# A nanobody against a Thalassobacillus potassium channel

A phenylalanine sits between a serine and an isoleucine on a short strand of the target, just past a loop rich in charged residues. The target is a voltage-gated potassium channel from Thalassobacillus, possibly just one domain of it, and the binder is a nanobody.

Target: MENHHIIIGWNKCSKQLIQKIRDNGKKEGIILIDDSLKFIPDELPKDVSFIKGNAYNPDVLVKADIKHAKIVMITSDPAKREEEADHQSIMFTVAAKAANPNVRVITEILTRKQAENAKRVGASTIIQSSELLGGLMYNTLNYHSAQKNKI

Starting nanobody: QVQLQESGGGLVQAGGSLRLSCAASGHTFSILMMGWFRQAPGKEREFVGAISRIGGTTSYADSVKDRFTISRDNAKNTVYLEMNNLKPEDTAVYYCAASRSIVDDGIEPEEVDYWGQGTQVTVSS

A model of the two together, with the target as the first chain:
């Protein structure tokens, strides 16, 4: 009996995420939920299933069998302004936790303001993607905080 | 890649029963929507029924409703078609079908990602 992964949103982030899951030999089923596409994306790997729908709709989550899902991974919609994207991701978090209170939810959040709200509604892990990217770019300056006597 | 192999077809008298099986190979069977189609000689391939990945939601063509039952066993990667009260009109090649698109109201032929080879069911008068 396999516990499957649910990924919300088709975008470059979720495409790379799916590739990485498979590159690491993970065989769990993956279900992609996306509301922006009419049909299954051509680039979606053949071992990934697709549901067109709004992940906020309980019927969509039932089709995805969220009660037996291992994890729900919510990516931000790159077509939305960041405030709208964060509102949507928070509502997806609420819907997932309402449908399965025990499911682990990873939620991408773009603004610091909404990260606490995602936590309050039950996100197990919050990925503040803009903050992480900024931190990574900063670190390419050869950050040497542990080396301050060398300056 | 998923490969589908049907079995259980054969000759049966009208009013009789058959059980078809479709074994799937490859990974991720449990995330696929599974179904059955049939094609009588000289006719189009037609939808028979489908079952959701969780096994709780089924849909059937009107012509087979209440006589046919679809079930699935995800541990065995197998979908079944239990056919009861068979009629000569049910004579066809029966095809197992799998779709990565999960929908509520059956599978359109265009949505099928994987087809089985087919198994002949013949219902005699």
């Amino acid at each position: 009996m396999e516990n499957h992964h649910i990924i919300i949103g088709w975008n470059k982030c979720s495409k790379q995420l799916i590739q990485k899951i498979r590159d690491n030999g993970k065989k769990e089923g993956i279900i992609l939920i996306d509301d922006s596409l009419k049909f299954i994306p051509d680039e979606l790997p053949k071992d990934v299933s697709f549901i067109k729908g709004n992940a906020y709709n309980p019927d969509v989550l039932v089709k995805a069998d969220i009660k037996h899902a291992k994890i729900v991974m919510i990516t931000s919609d790159p077509a939305k302004r960041e405030e709208e994207a964060d509102h949507q991701s928070i509502m997806f978090t609420v819907a997932a936790k309402a449908a399965n209170p025990n499911v682990r939810v990873i939620t991408e959040i773009l603004t610091r303001k909404q990260a606490e709200n995602a936590k309050r509604v039950g996100a197990s892990t919050i990925i503040q993607s803009s903050e992480l990217l900024g931190g990574l770019m900063y670190n390419t300056l050869n950050y040497h905080s542990a080396q301050k006597n060398k300056i | 890649q998923v490969q589908l192999q049907e079995s259980g077809g054969g000759l049966v008298q009208a009013g009789g029963s058959l059980r078809l099986s479709c074994a799937a190979s490859g990974h991720t069977f449990s995330i696929l929507m599974m179904g059955w189609f049939r094609q009588a000689p000289g006719k189009e391939r037609e939808f028979v029924g489908a079952i959701s990945r969780i096994g709780g939601t089924t849909s059937y063509a009107d012509s087979v409703k209440d006589r046919f039952t679809i079930s699935r066993d995800n541990a065995k990667n197998t979908v079944y078609l239990e056919m009861n009260n068979l009629k000569p009109e049910d004579t066809a090649v029966y095809y197992c079908a799998a779709s990565r698109s999960i929908v509520d109201d059956g599978i359109e032929p265009e949505e099928v990602d994987y087809w089985g080879q087919g198994t002949q069911v013949t219902v005699s008068s």

Every structure and binding effect here is computed, with nothing measured. Numbering runs sequentially along each chain, and all mutations are in the nanobody. Each step modifies the running best, initially the starting design, and is compared with it.

## Arginine 100 to methionine, serine 101 to leucine

Both residues lie in CDR3, with no contacts to assign because the starting design has no reliable pose. The variant ranks worse. It cannot be placed either, so the cause is unclear.

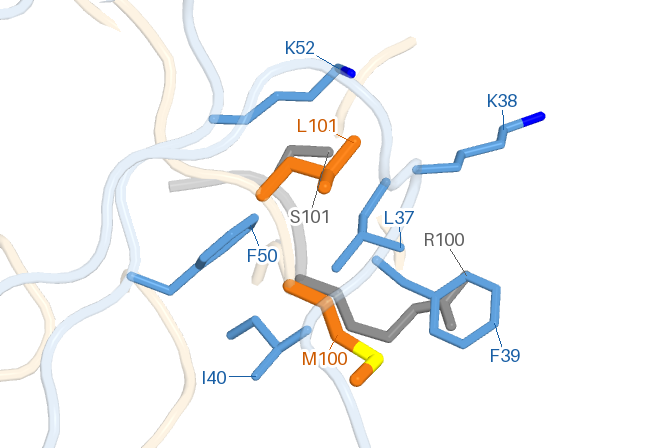
Methionine 100 and leucine 101 with target Phe39, Ile40 and Phe50 (old side chains gray, new orange, target blue). These views use one predicted model apiece and draw its polar contacts as dashes; the text goes by what most predictions agree on, which may be fewer bonds.

## Arginine 53 to threonine, isoleucine 102 to leucine

These positions, in CDR2 and CDR3, also lack known partners. Predicted binding is reduced, again without a trustworthy pose to explain it.

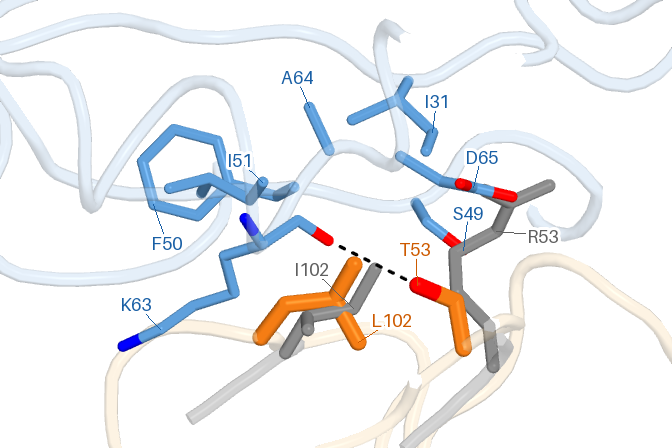
Threonine 53 and leucine 102 with target Ile51, Lys63 and Asp65.

## Arginine 53 to methionine, arginine 100 to leucine, isoleucine 102 to valine

This step removes two positive charges and shortens a hydrophobic side chain, all without assigned contacts. It is computed to be unfavorable. The pose stays uncertain, and the starting design remains the running best.

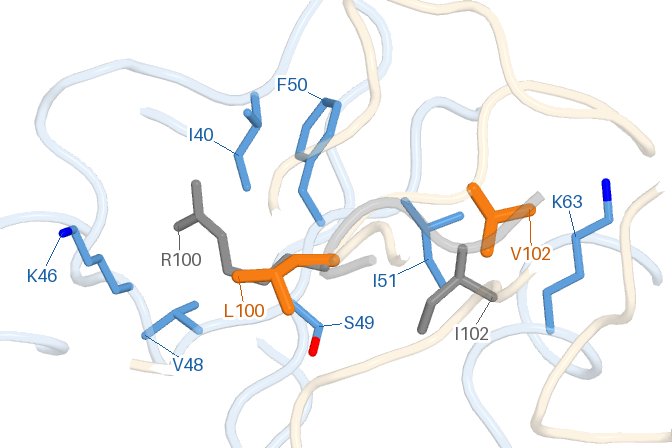
Leucine 100 and valine 102 with target Ile40, Phe50 and Ile51.

## Serine 30 to isoleucine, glutamate 110 to arginine

Neither Ser30 in CDR1 nor Glu110 in CDR3 has a defined partner. The variant ranks far better and becomes the running best.

A confident pose appears, with Ile30 against target Asp47 and Arg110 against target Phe39. Isoleucine adds nonpolar surface, and arginine's flat guanidinium group generally suits aromatic rings. Either or both could be settling the complex.

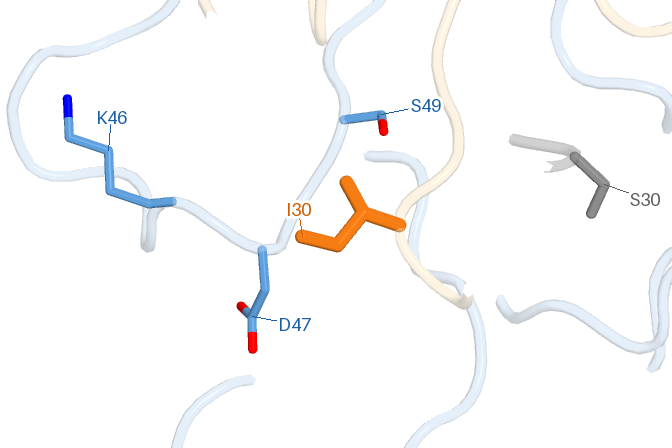
Serine 30 to isoleucine with target Lys46, Asp47 and Ser49, the old binder laid onto the new pose.

## Isoleucine 30 to serine, isoleucine 54 to glutamate, aspartate 104 to valine

Ile30 rests on target Asp47, Ile54 in CDR2 rests on Asp65, and Asp104 in CDR3 forms a salt bridge with Lys63. Predicted affinity is far lower, and the mutations are dropped.

The pose becomes unreliable. Lost packing, a broken salt bridge and a carboxylate introduced near Asp65 are all plausible causes.

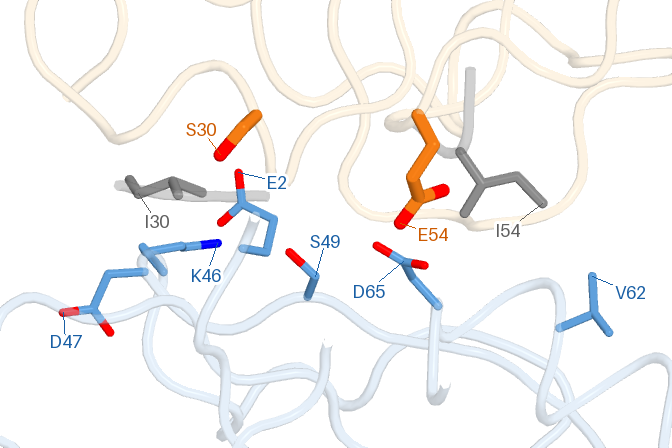
Serine 30 and glutamate 54, laid onto the earlier pose, with target Asp47 and Asp65.

## Phenylalanine 29 to serine, arginine 53 to tryptophan, isoleucine 54 to serine

Phe29 in CDR1 lies against target Arg22, Lys27, Glu28 and Asp47. Arg53 pairs with target Glu2, and Ile54 touches Asp65. Predicted binding is improved, and all three mutations carry forward.

The nanobody shifts. Ser29 only grazes target Met1 and Trp53 has no steady partner, but Ser54 hydrogen-bonds to the Val62 backbone and nestles against Lys63 and Asp65. Binder Ile31 leaves target His4, Gly29 and Ile31. Meanwhile, binder Leu32 gains packing on target Ile31 and Ser49, and the Ile30 backbone bonds to Ser49. The gain may come from this reseating as a whole.

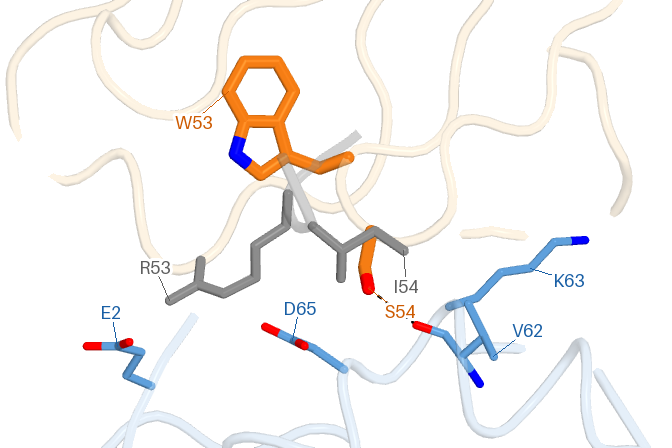
Tryptophan 53 and serine 54 with target Glu2, Val62, Lys63 and Asp65.

## Leucine 32 to arginine, glycine 55 to serine, isoleucine 102 to leucine

Leu32 in CDR1 covers target Ile31, Ser49 and Ile51, while Gly55 in CDR2 brushes Val62. Ile102 contacts Ile51 and Lys63 and makes backbone-to-backbone hydrogen bonds with Phe50 and Lys52, as paired strands do. The variant ranks worse and is set aside.

Arg32 keeps the packing and adds a salt bridge to Asp65 and a bond to the Lys63 backbone, while Ser55 remains peripheral. However, Leu102 loses Ile51, and Ser54 trades its Val62 bond for one to Asp65. Those losses may outweigh the new polar contacts.

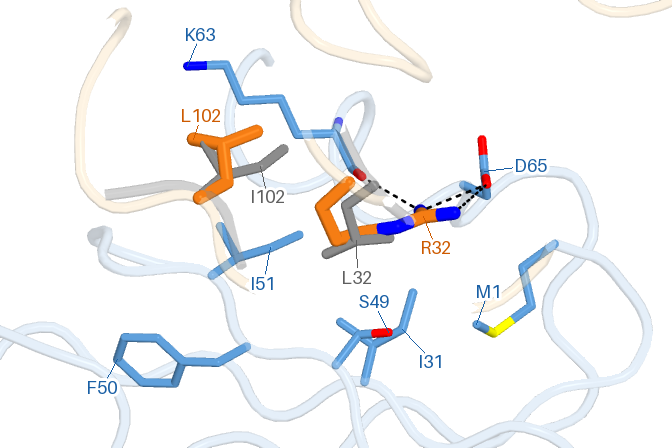
Arginine 32 and leucine 102 with target Ile31, Ile51, Lys63 and Asp65.

## Serine 54 to methionine, glycine 55 to methionine

Ser54 holds the target's Val62 backbone, which Gly55 only skims. The pair of mutations is computed to be unfavorable and is not kept.

Met55 reaches Asp59, Val62 and Lys63, but Met54 has no hydroxyl for the hydrogen bond. Binder Asp105 also loses its salt bridge to Lys63, and Leu32 slips off target Ile31. The added bulk probably disturbs the fit.

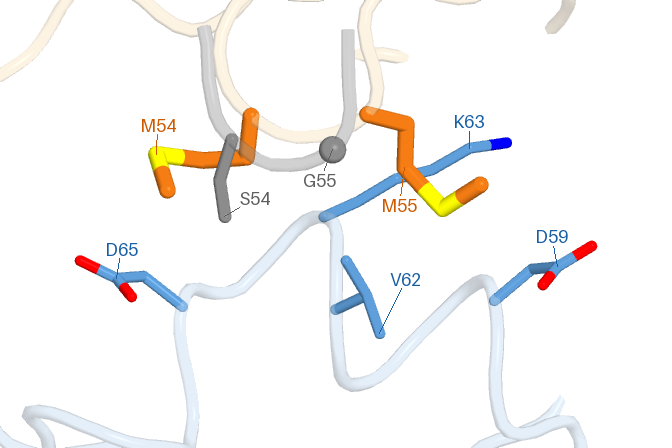
Methionines 54 and 55 with target Asp59, Val62, Lys63 and Asp65.

## Isoleucine 30 to tyrosine, leucine 32 to methionine, isoleucine 102 to serine

Ile30 meets target Asp47 and Ser49, while Leu32 and Ile102 share Ile51. Predicted binding is sharply reduced, so the running best stands.

Tyr30 and Met32 retain their predecessors' partners. Ser102 keeps the backbone pairing and hydrogen-bonds to Lys63, but gives up Ile51. Losing that hydrophobic contact may contribute, though the contacts hardly explain so large a drop.

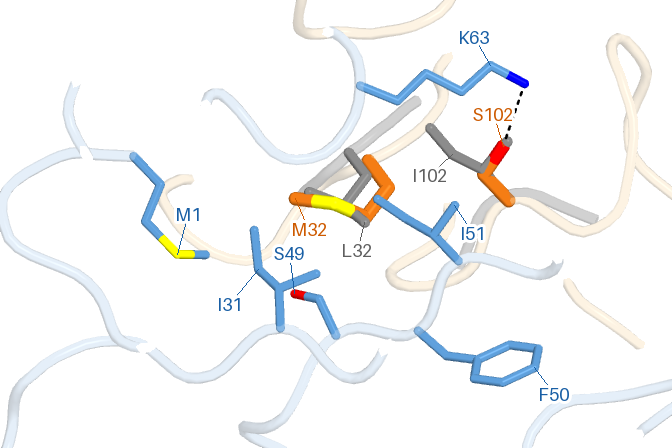
Methionine 32 and serine 102 with target Ile31, Ile51 and Lys63.

## Valine 103 to isoleucine, glutamate 111 to asparagine

In CDR3, Val103 lightly touches target Lys38 and Lys52, and Glu111 has no lasting contact. Predicted binding is essentially unchanged, and neither mutation is adopted.

Ile103 now leans on Phe50 and Lys52, while Asn111 remains unengaged. The extra packing seems to add little.

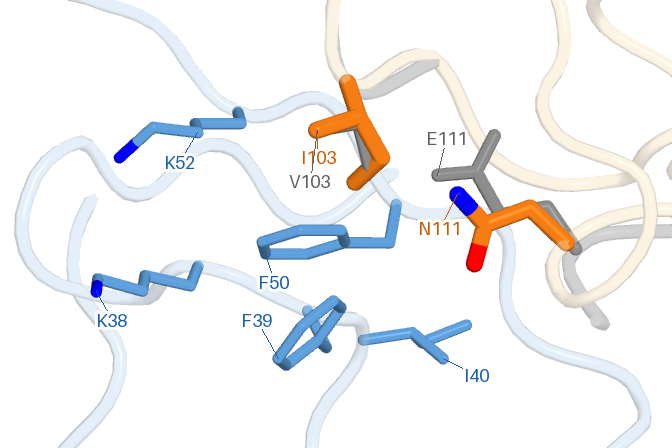
Isoleucine 103 and asparagine 111 with target Phe39, Phe50 and Lys52.

## Isoleucine 30 to leucine, leucine 32 to glycine

Together these CDR1 residues span target Asp47, Ser49, Ile51 and Ile31. The variant ranks far worse and is discarded.

No dependable pose remains. Glycine strips away the side chain covering two target isoleucines, which seems the likelier cause, although Leu30 may share responsibility.

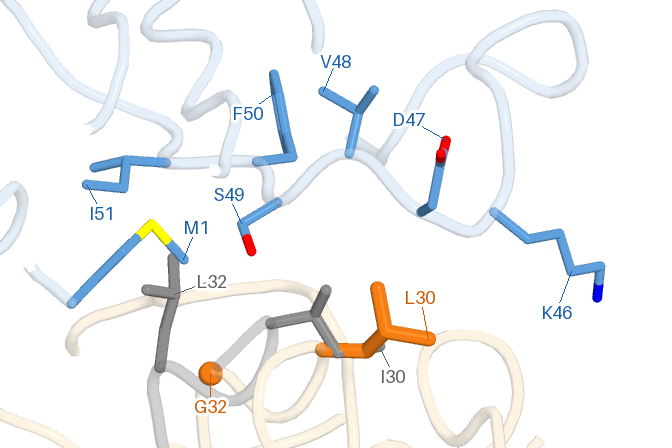
Leucine 30 and glycine 32 with target Asp47, Ser49 and Ile51.

## Leucine 32 to lysine, serine 54 to glycine

Leu32 supplies hydrophobic packing on the target's strands, and Ser54 the bond to Val62. Predicted affinity is lower, leaving the running best in place.

Lys32 still reaches target Ile31 and Ser49 but misses Ile51, and Gly54 only skims Val62, Lys63 and Asp65. Both losses plausibly count.

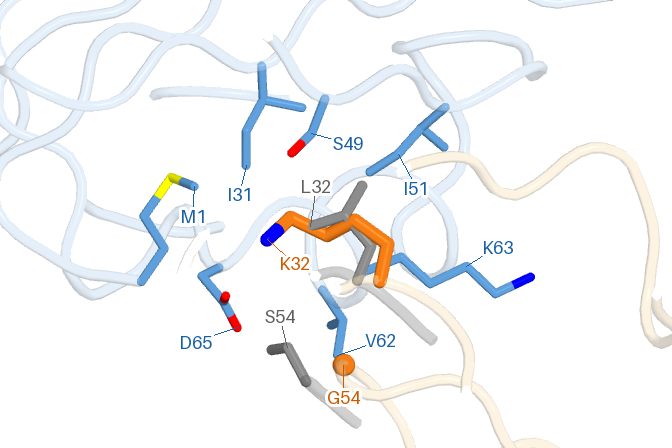
Lysine 32 and glycine 54 with target Ile31, Ile51, Val62 and Asp65.

## Serine 54 to methionine, isoleucine 102 to glutamate, arginine 110 to asparagine

Ser54 bonds to target Val62, Ile102 contacts Ile51 and Lys63, and Arg110 lies on Phe39. The combination ranks worse and is not retained.

Glu102 forms a salt bridge with Lys63, but binder Asp105 loses its own, so the charge pair is merely exchanged. Glu102 also leaves Ile51, Met54 lacks the Val62 bond, Asn110 leaves Phe39, and Leu32 loses target Ile31. These losses probably add up.

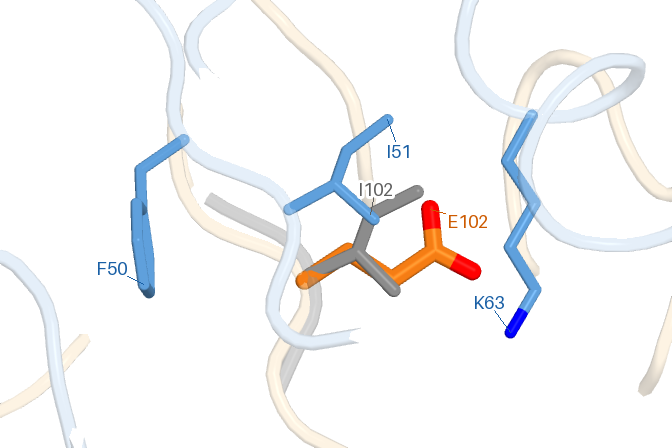
Isoleucine 102 to glutamate with target Phe50, Ile51 and Lys63.

## Threonine 57 to serine, arginine 100 to lysine, arginine 110 to phenylalanine

Thr57 in CDR2 grazes target Lys63, and Arg110 contacts Phe39. Arg100 lies against Ile40 and Lys46, despite the latter's like charge. It hydrogen-bonds to the backbones of Pro45 and Val48, and its own backbone pairs with Phe50. This step is computed to be strongly unfavorable and is dropped.

Ser57 and Phe110 keep the same partners. Lys100 retains Ile40 and Phe50, but bonds to the Lys46 backbone in place of Pro45 and Val48. This suggests that charge alone cannot replace arginine's forked array of hydrogen-bond donors, although the mutation is not isolated.

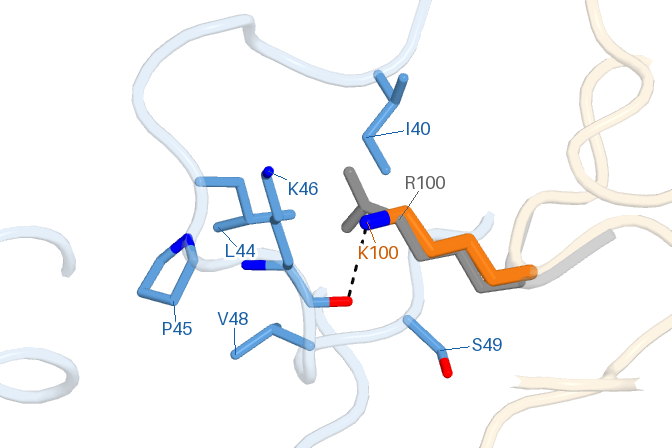
Arginine 100 to lysine with target Ile40, Pro45, Lys46 and Val48.

## Serine 52 to tyrosine, arginine 100 to leucine, arginine 110 to methionine

Ser52 in CDR2 sits at the fringe of target Lys63, Arg100 grips the Pro45 to Val48 loop, and Arg110 rests on Phe39. Predicted affinity is much lower, and the running best holds.

The variant cannot be placed confidently. Leucine has no side-chain donors for the loop, which may explain this, but Tyr52 and Met110 could also contribute.

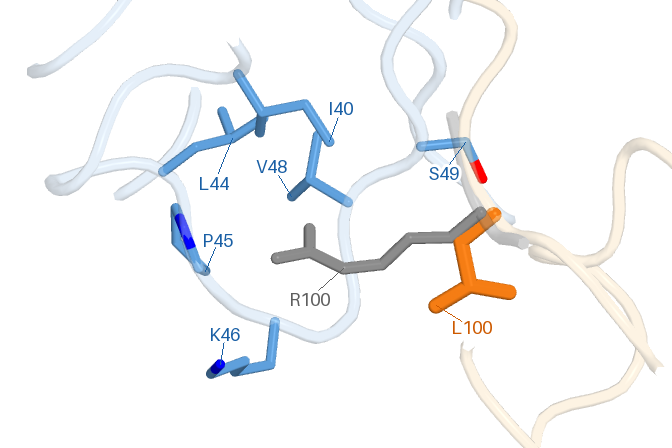
Arginine 100 to leucine with target Ile40, Pro45 and Val48.

## The overall best and what the target wants

The best design comes from the sixth step and carries Ser29, Ile30, Trp53, Ser54 and Arg110. It ranks far better than the start and has a confident predicted interface.

Final nanobody: QVQLQESGGGLVQAGGSLRLSCAASGHTSIILMMGWFRQAPGKEREFVGAISWSGGTTSYADSVKDRFTISRDNAKNTVYLEMNNLKPEDTAVYYCAASRSIVDDGIEPREVDYWGQGTQVTVSS

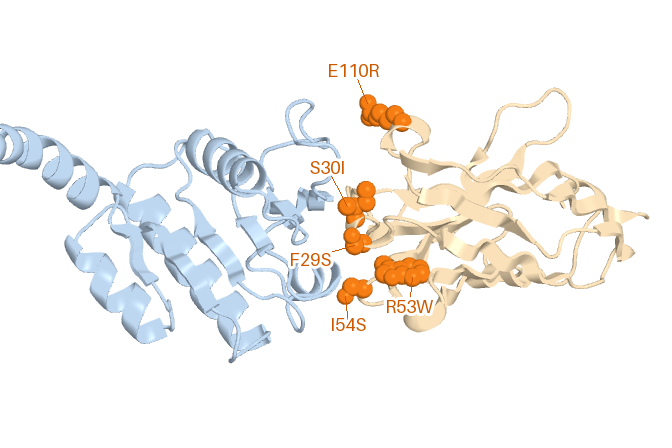
The final complex, target pale blue and binder pale orange, with side chains that differ from the start as orange spheres.

The predictions favor a CDR3 that pairs its backbone with target Phe50 and Lys52. Along it, they favor arginine at 100 to bond to the Pro45 and Val48 backbones, and isoleucine at 102 to cover Ile51. Binder Ser101 packs on Ile40 and Phe50, Asp105 pairs with Lys63, and Arg110 lies on Phe39.

In CDR1 they favor branched hydrophobic side chains: isoleucine at 30 against target Asp47, and leucine at 32 over Ile31, Ser49 and Ile51. In CDR2 they favor a small hydroxyl at 54 for the Val62 backbone.

They disfavor replacing Arg100, putting charge or glycine at 32, making 102 polar, and adding bulk at 54 and 55. Because mutations always come in groups, each preference is an inference, but new salt bridges do not rescue variants that give up the Ile51 packing at 102 and the Val62 hydrogen bond.